The target is an ACT domain-containing protein from a Phycisphaerae bacterium: MAEIRQHIVAEVHDEAGKLSELTDRIKFAGVNIQAMCGWSEKGRGHVMFLTDDNDKAVEAIGPVVDNVRTEEVVCVMVPNRPGALSEVAHKVGDIGIFIKAIYAGPDDETEAMIILSTDNNARAVAEIA

The starting binder is a nanobody (VHH): QVQLQESGGGLVQAGGSLRLSCAASGRTSDILIVGWFRQAPGKEREFVATIFLNVGLTYYTDSVKGRFTISRDNAKNTVYLQMNSLKPDDTAVYYCAALSLALLEGMPLLDSLYWGQGTQVTVSS

Predicted complex (target, then binder):
Amino acid sequence: MAEIRQHIVAEVHDEAGKLSELTDRIKFAGVNIQAMCGWSEKGRGHVMFLTDDNDKAVEAIGPVVDNVRTEEVVCVMVPNRPGALSEVAHKVGDIGIFIKAIYAGPDDETEAMIILSTDNNARAVAEIA
Amino acid sequence: QVQLQESGGGLVQAGGSLRLSCAASGRTSDILIVGWFRQAPGKEREFVATIFLNVGLTYYTDSVKGRFTISRDNAKNTVYLQMNSLKPDDTAVYYCAALSLALLEGMPLLDSLYWGQGTQVTVSS
Repeated sequence: MAEIRQHIVAEVHDEAGKLSELTDRIKFAGVNIQAMCGWSEKGRGHVMFLTDDNDKAVEAIGPVVDNVRTEEVVCVMVPNRPGALSEVAHKVGDIGIFIKAIYAGPDDETEAMIILSTDNNARAVAEIA
Repeated sequence: QVQLQESGGGLVQAGGSLRLSCAASGRTSDILIVGWFRQAPGKEREFVATIFLNVGLTYYTDSVKGRFTISRDNAKNTVYLQMNSLKPDDTAVYYCAALSLALLEGMPLLDSLYWGQGTQVTVSS
């Protein structure tokens, strides 16, 4: 199953503990983080979040980030077995869609969540479904 | 270093009210956010309500919205949870939690989340 959702993209001054501060604030807003990805570049931190209430999450972290926005993403539930991610990547790539970012959400013994940002999310969803 | 002490728990009949207090001591000027969480027997700890102290934003879990009110008294370094129209399903240990920000150049960020010991709330039918 694939669907269009929104995720949060934030930029911060990169310091020790900033990620834990962001995640604690989201927890204290009563919001669940379903998936996240972060990296650091020359003192700047970049974080992407998939949450169950982006409006509350953005409100809670806004005072402590340099920039925050929401962006469209594709969320895909794949079977948690060898080759499942490769099948999704081939479906999207074989029709010329560029994957700009990819990260993983939680999994269990049967399924895993994959989050894709692409240059044409609507086509990606139609092709994966 | 922050210590949190909950009080105000007890036994109350359904439909009744209680007010929980979370008194903070120690280095309280760095506390930014105070929240209440609860844990019923055999369940995971769940979010109840939070106040962001510097901006006054409040958040509530859906099951308590309209019945519970979080508020603060900055002069006493105390946050309150007024619980009205209590239901048996509100029975739990209620924990106060505080998030403080240690803002020091070059200092490693350590645990800034503090928990109280909890106070029992029991709602009888």

The site is largely helical. The target's Phe28 lies among the binder's Ile33, Phe37, Thr50, Phe52, Ala97 and Leu113, while charged target residues, including Asp24, Arg25, Lys56 and Glu59, lie around it. Numbering is sequential along each chain and follows no antibody scheme. All structures and binding outcomes here are computed predictions, not measurements. Each variant is made from the current lead, the best design so far, and compared with it.

Does mutating the binder's Thr50 to Val, in CDR2, bring about stronger binding?

Result: No, predicted binding weakens. Thr50 rests against the target's Phe28 and hydrogen-bonds to its backbone, whereas the variant cannot be placed reliably on the target. Valine is similar in shape but has no hydroxyl, which suggests that the hydrogen bond matters. Thr50 stays.

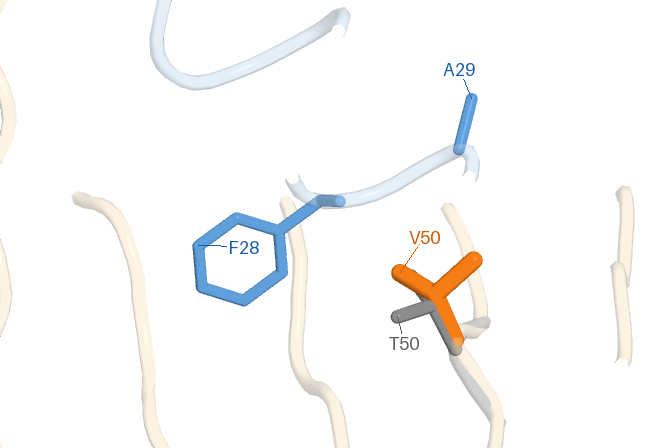
Thr50 to Val, overlaid on the earlier pose near target Phe28 and Ala29, with the old side chain gray, the new one orange and target residues blue. The close-ups each come from a single predicted structure, whose polar contacts are dashed; a bond that most other predictions lack is treated as absent in the text.

Does changing the binder's Phe52 to Leu, in CDR2, compromise recognition of the target?

Result: Yes, modelled recognition is compromised. Phe52 lies against the target's Phe28 and Ala60; with leucine, the arrangement of the complex is uncertain. A smaller, branched side chain probably cannot replace the broad face of the ring, so Phe52 is kept.

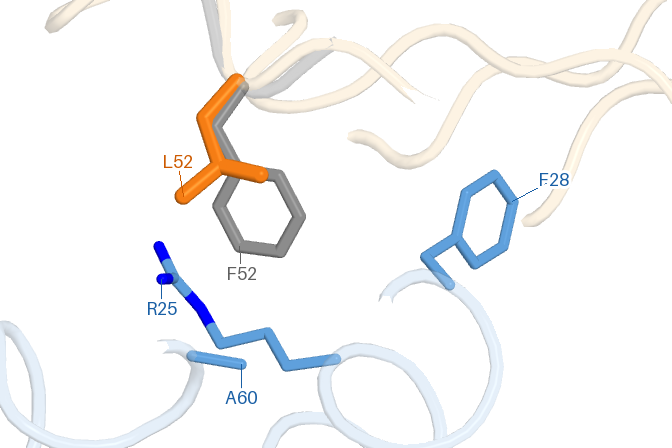
Phe52 to Leu, overlaid on the earlier pose, with target Arg25, Phe28 and Ala60.

Is binding worse or better with the binder's Leu109, in CDR3, mutated to Ser?

Result: Worse, by prediction. Leu109 touches Gly17 in a target loop, and the serine variant has no dependable bound structure. Losing nonpolar surface may be the cost in this design. The starting binder remains the current lead.

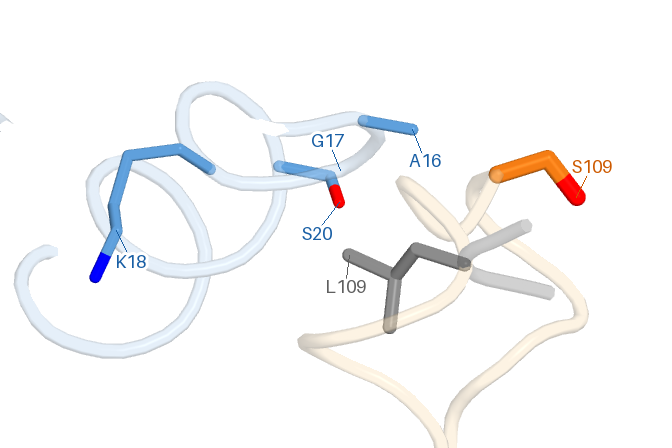
Leu109 to Ser, overlaid on the earlier pose, with target Ala16, Gly17, Lys18 and Ser20.

If we mutate the binder's Leu113 to Val, in CDR3, do we lose affinity?

Result: No, we gain predicted affinity. Valine preserves leucine's contact with the target's Phe28, and the binder's Leu99 now reaches that ring too. The shorter side chain may let its neighbors settle more closely around it. This variant becomes the current lead.

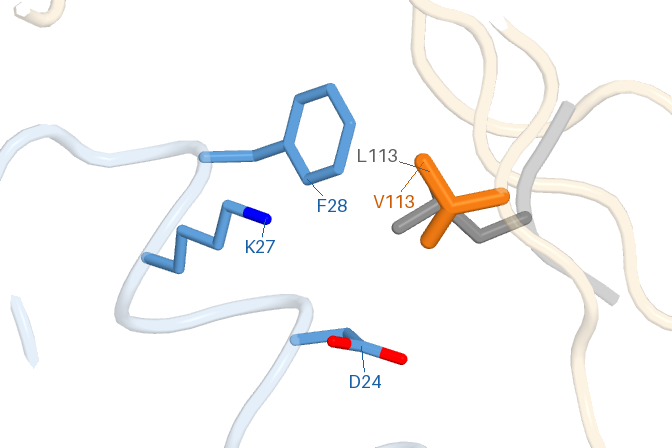
Leu113 to Val, with target Asp24, Lys27 and Phe28.

Were the binder to carry Tyr59 to Leu, in CDR2, how would it fare against the current lead?

Result: Likely far worse. Tyr59 lies along the target's Ala29 and Lys56 and hydrogen-bonds to the target's Glu59. The variant's placement is too uncertain to assign contacts. Leucine lacks both the ring and the hydroxyl, and either loss could contribute. Tyr59 stays.

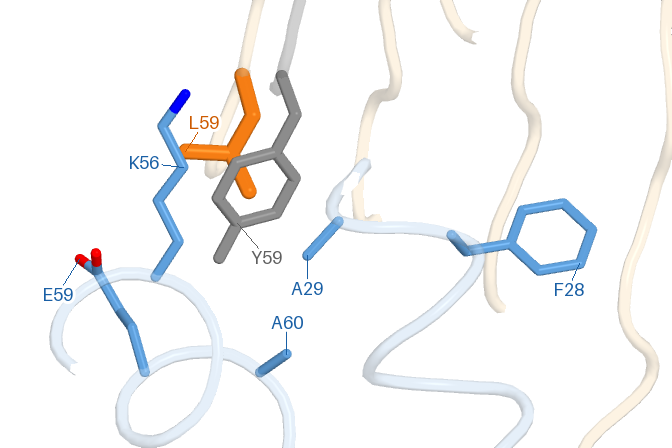
Tyr59 to Leu, with target Phe28, Ala29, Lys56, Glu59 and Ala60.

Does mutating the binder's Gly35 to His, in CDR1, strengthen binding?

Result: No, computed binding is much weaker. Gly35 only grazes the target's Phe28, and no convincing complex emerges with histidine. Having no side chain, glycine plausibly leaves room that the target's ring or the surrounding binder residues need. The mutation is dropped.

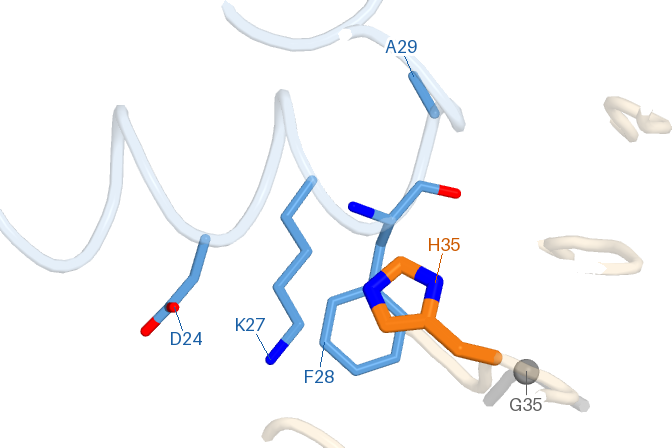
Gly35 to His, overlaid on the earlier pose, with target Asp24, Lys27, Phe28 and Ala29.

Does changing the binder's Phe52 to Tyr compromise recognition?

Result: Yes, predicted recognition suffers greatly. In the current lead, Phe52 fits against the target's Phe28, Ala29 and Ala60, but the tyrosine variant finds no reliable fit. Its hydroxyl may crowd this nonpolar patch or be buried without a partner. Since leucine also loses, the position seems to need phenylalanine's particular shape, and Phe52 stays.

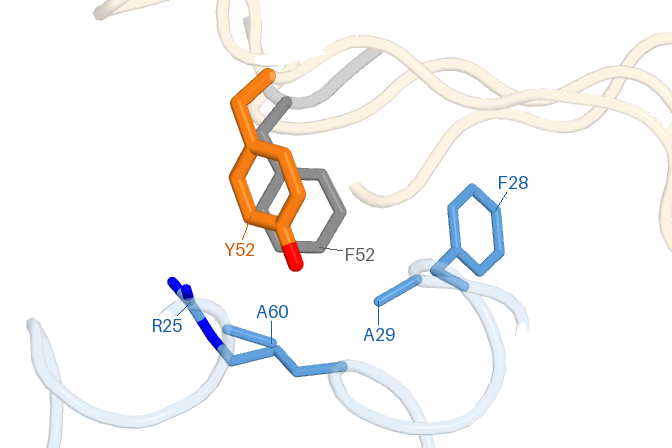
Phe52 to Tyr, with target Arg25, Phe28, Ala29 and Ala60.

Is binding worse or better with the binder's Leu57, in CDR2, mutated to Asn?

Result: Far worse, as modelled. Leu57 leans on the target's Glu59, while asparagine leaves the binding geometry in doubt. Glutamate has a nonpolar stem beneath its charge, and a short polar amide probably covers it poorly. The current lead is unchanged.

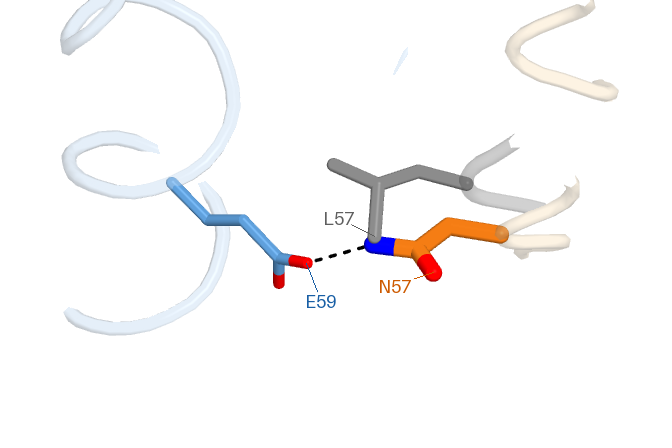
Leu57 to Asn, with target Glu59.

If we mutate the binder's Leu101 to Arg, in CDR3, do we lose affinity?

Result: No, affinity is predicted to rise. Both leucine and arginine merely brush the target's Glu21, so the contacts do not explain the gain. Longer-range attraction between opposite charges is one possibility. Arg101 joins Val113 in the current lead.

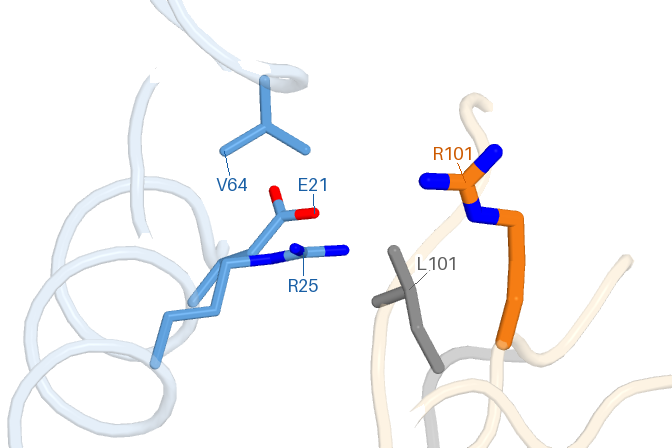
Leu101 to Arg, with target Glu21, Arg25 and Val64.

Were the binder to carry Leu109 to Thr, how would it fare against the current lead?

Result: Likely on par. Leu109 has no persistent target contact in this lead, and threonine just skims the target's Ala16. Threonine's methyl group may preserve something that serine lacks, or the position may matter less than it does in the starting design. Leu109 is retained.

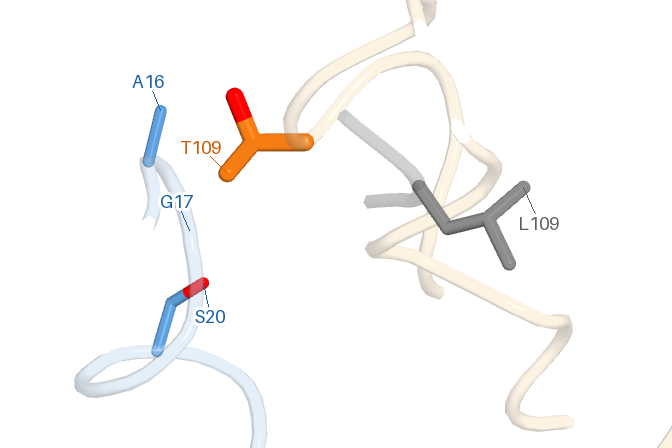
Leu109 to Thr, with the old binder overlaid on the new pose, beside target Ala16, Gly17 and Ser20.

Does mutating the binder's Ala102 to Gly, in CDR3, bring about stronger binding?

Result: No; predicted binding roughly matches that of the current lead. Neither residue keeps in contact with the target, so removing the methyl group appears to change little at the interface. Ala102 stays.

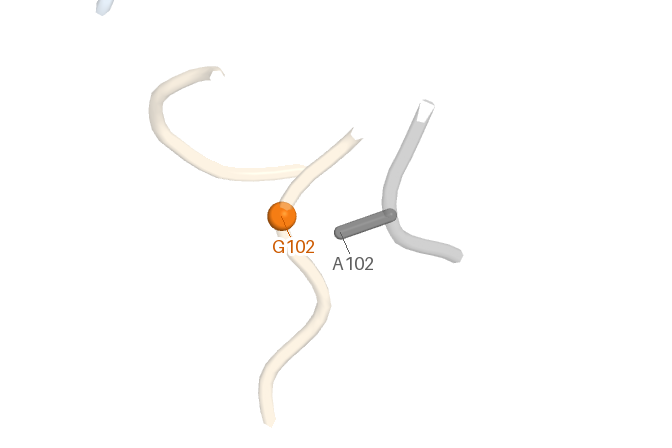
Ala102 to Gly, with no target residue close enough to draw.

Does changing the binder's Asn54 to Asp, in CDR2, compromise recognition?

Result: No, modelled recognition improves. Asn54 has no regular partner on the target, whereas aspartate forms a salt bridge with the target's Arg25. The binder's Val55 also comes to rest on the target's Pro63. Adding negative charge with little change in size may draw this part of the loop toward the target. Asp54 is carried forward.

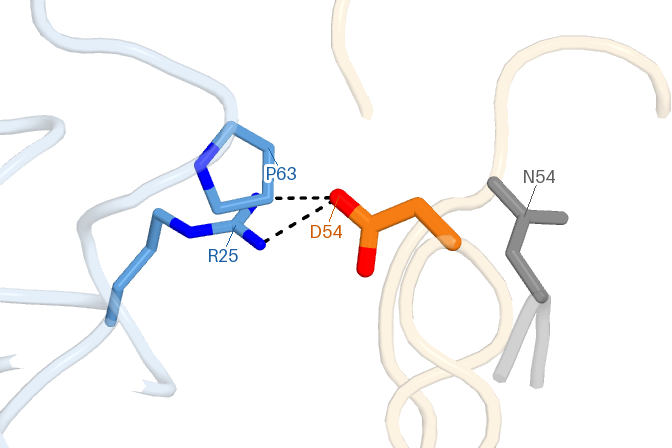
Asn54 to Asp, with target Arg25 and Pro63.

Is binding worse or better with the binder's Leu57 mutated to Lys?

Result: Better, by prediction. Lysine keeps the packing against the target's Glu59 and adds a salt bridge to it. Its long hydrocarbon stem can apparently stand in for leucine, as asparagine's short side chain cannot, while its positive tip pairs with the carboxylate. Lys57 enters the current lead.

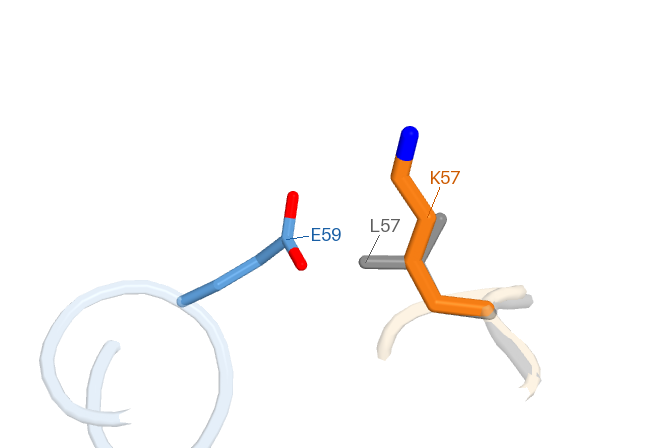
Leu57 to Lys, with target Glu59.

If we mutate both the binder's Val55 to Ile, in CDR2, and its Asp111 to Ser, in CDR3, do we lose affinity?

Result: No, computed affinity increases. Ile55 keeps valine's contact with the target's Pro63 and extends to the target's Glu59. Ser111 still lies against the target's Glu21, without the negative charge that aspartate places beside it. Added packing and relieved repulsion could each help, but neither is tested alone. Both mutations are kept.

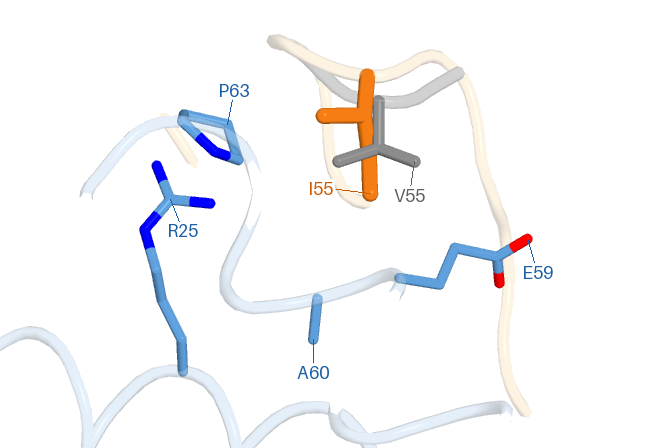
Val55 to Ile, with target Arg25, Glu59, Ala60 and Pro63.

Were the binder to carry Met107 to Lys, in CDR3, how would it fare against the current lead?

Result: Likely about the same. Neither methionine nor lysine makes lasting contact with the target. Unlike the binder's Lys57, this new charge has no partner across the interface, which may be why it adds nothing. Met107 stays.

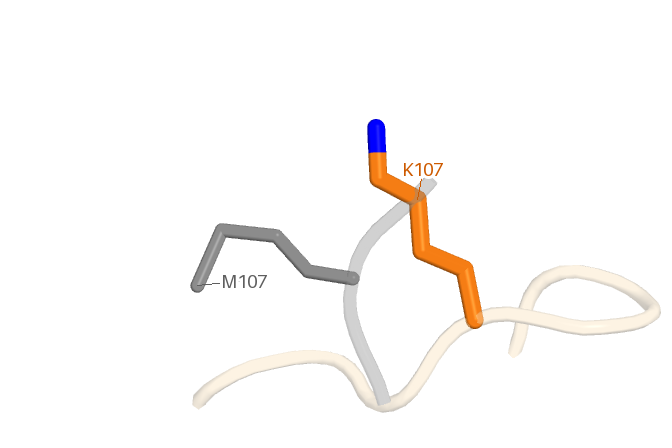
Met107 to Lys, with no target residue near enough to be shown.

Does mutating the binder's Ile55 to Gly strengthen binding?

Result: No, binding is predicted to weaken. Glycine gives up isoleucine's contacts with the target's Glu59 and Pro63, and the binder's Lys57 also loses its packing against Glu59. The side chain at 55 thus seems both to cover the target and to support its neighbor, though glycine may also loosen the loop. Ile55 is retained.

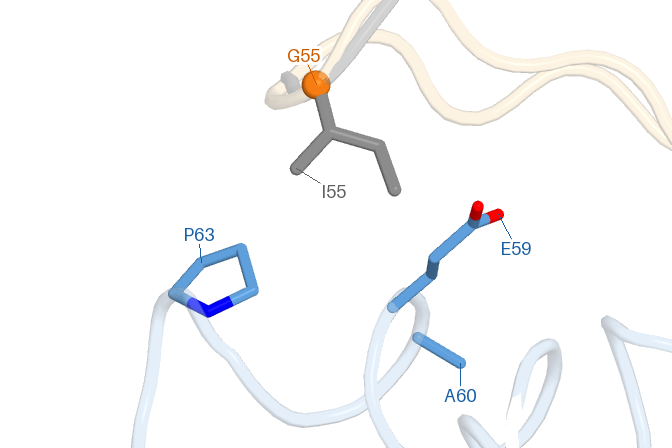
Ile55 to Gly, with target Glu59, Ala60 and Pro63.

The best design overall carries Asn54 to Asp, Val55 to Ile, Leu57 to Lys, Leu101 to Arg, Asp111 to Ser and Leu113 to Val. It is predicted to bind far better than the starting nanobody, and its interface is modelled with confidence.

Its sequence is: QVQLQESGGGLVQAGGSLRLSCAASGRTSDILIVGWFRQAPGKEREFVATIFLDIGKTYYTDSVKGRFTISRDNAKNTVYLQMNSLKPDDTAVYYCAALSRALLEGMPLLSSVYWGQGTQVTVSS

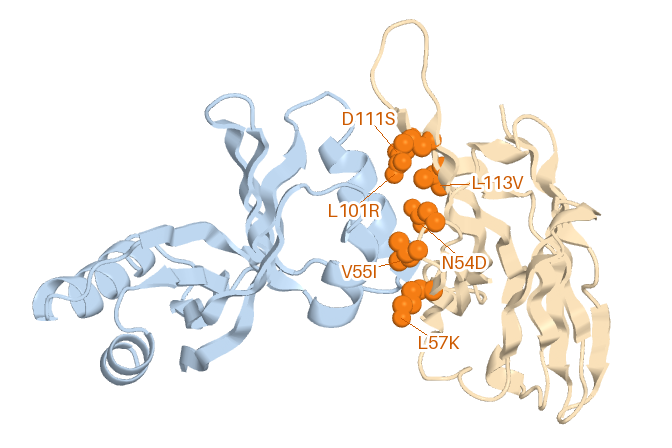
The final complex, with the target pale blue, the binder pale orange and the side chains that differ from the start as orange spheres.

The predictions favor a binder that closely surrounds the target's Phe28 with mostly nonpolar side chains, here Ile33, Phe37, Phe47, Thr50, Phe52, Ala97, Leu99 and Val113. In and beside this core, they prefer threonine at 50, whose hydroxyl can bond to the target's backbone, phenylalanine at 52, valine over leucine at 113, and glycine over histidine at 35. The binder's Tyr59 adds aromatic packing and a hydrogen bond to the target's Glu59.

Around the core, they favor complementary charges with good packing: binder Asp54 opposite target Arg25, binder Lys57 along target Glu59, and a branched nonpolar residue at binder position 55 against target Pro63. Near the target's Glu21, the best design has a neutral Ser111 and a positive Arg101. In the final model that arginine forms a salt bridge with Glu21, although it also sits near the like charge of the target's Arg25.

The binder changes they disfavor most are a bulky histidine at 35, an added hydroxyl at 52, a short polar amide at 57 and leucine in place of tyrosine at 59. They also argue against removing the hydroxyl at 50, the ring at 52 or the side chain at 55, and against serine at 109, at least in the starting design. The mutations tried at 102 and 107, away from the target, offer no predicted gain.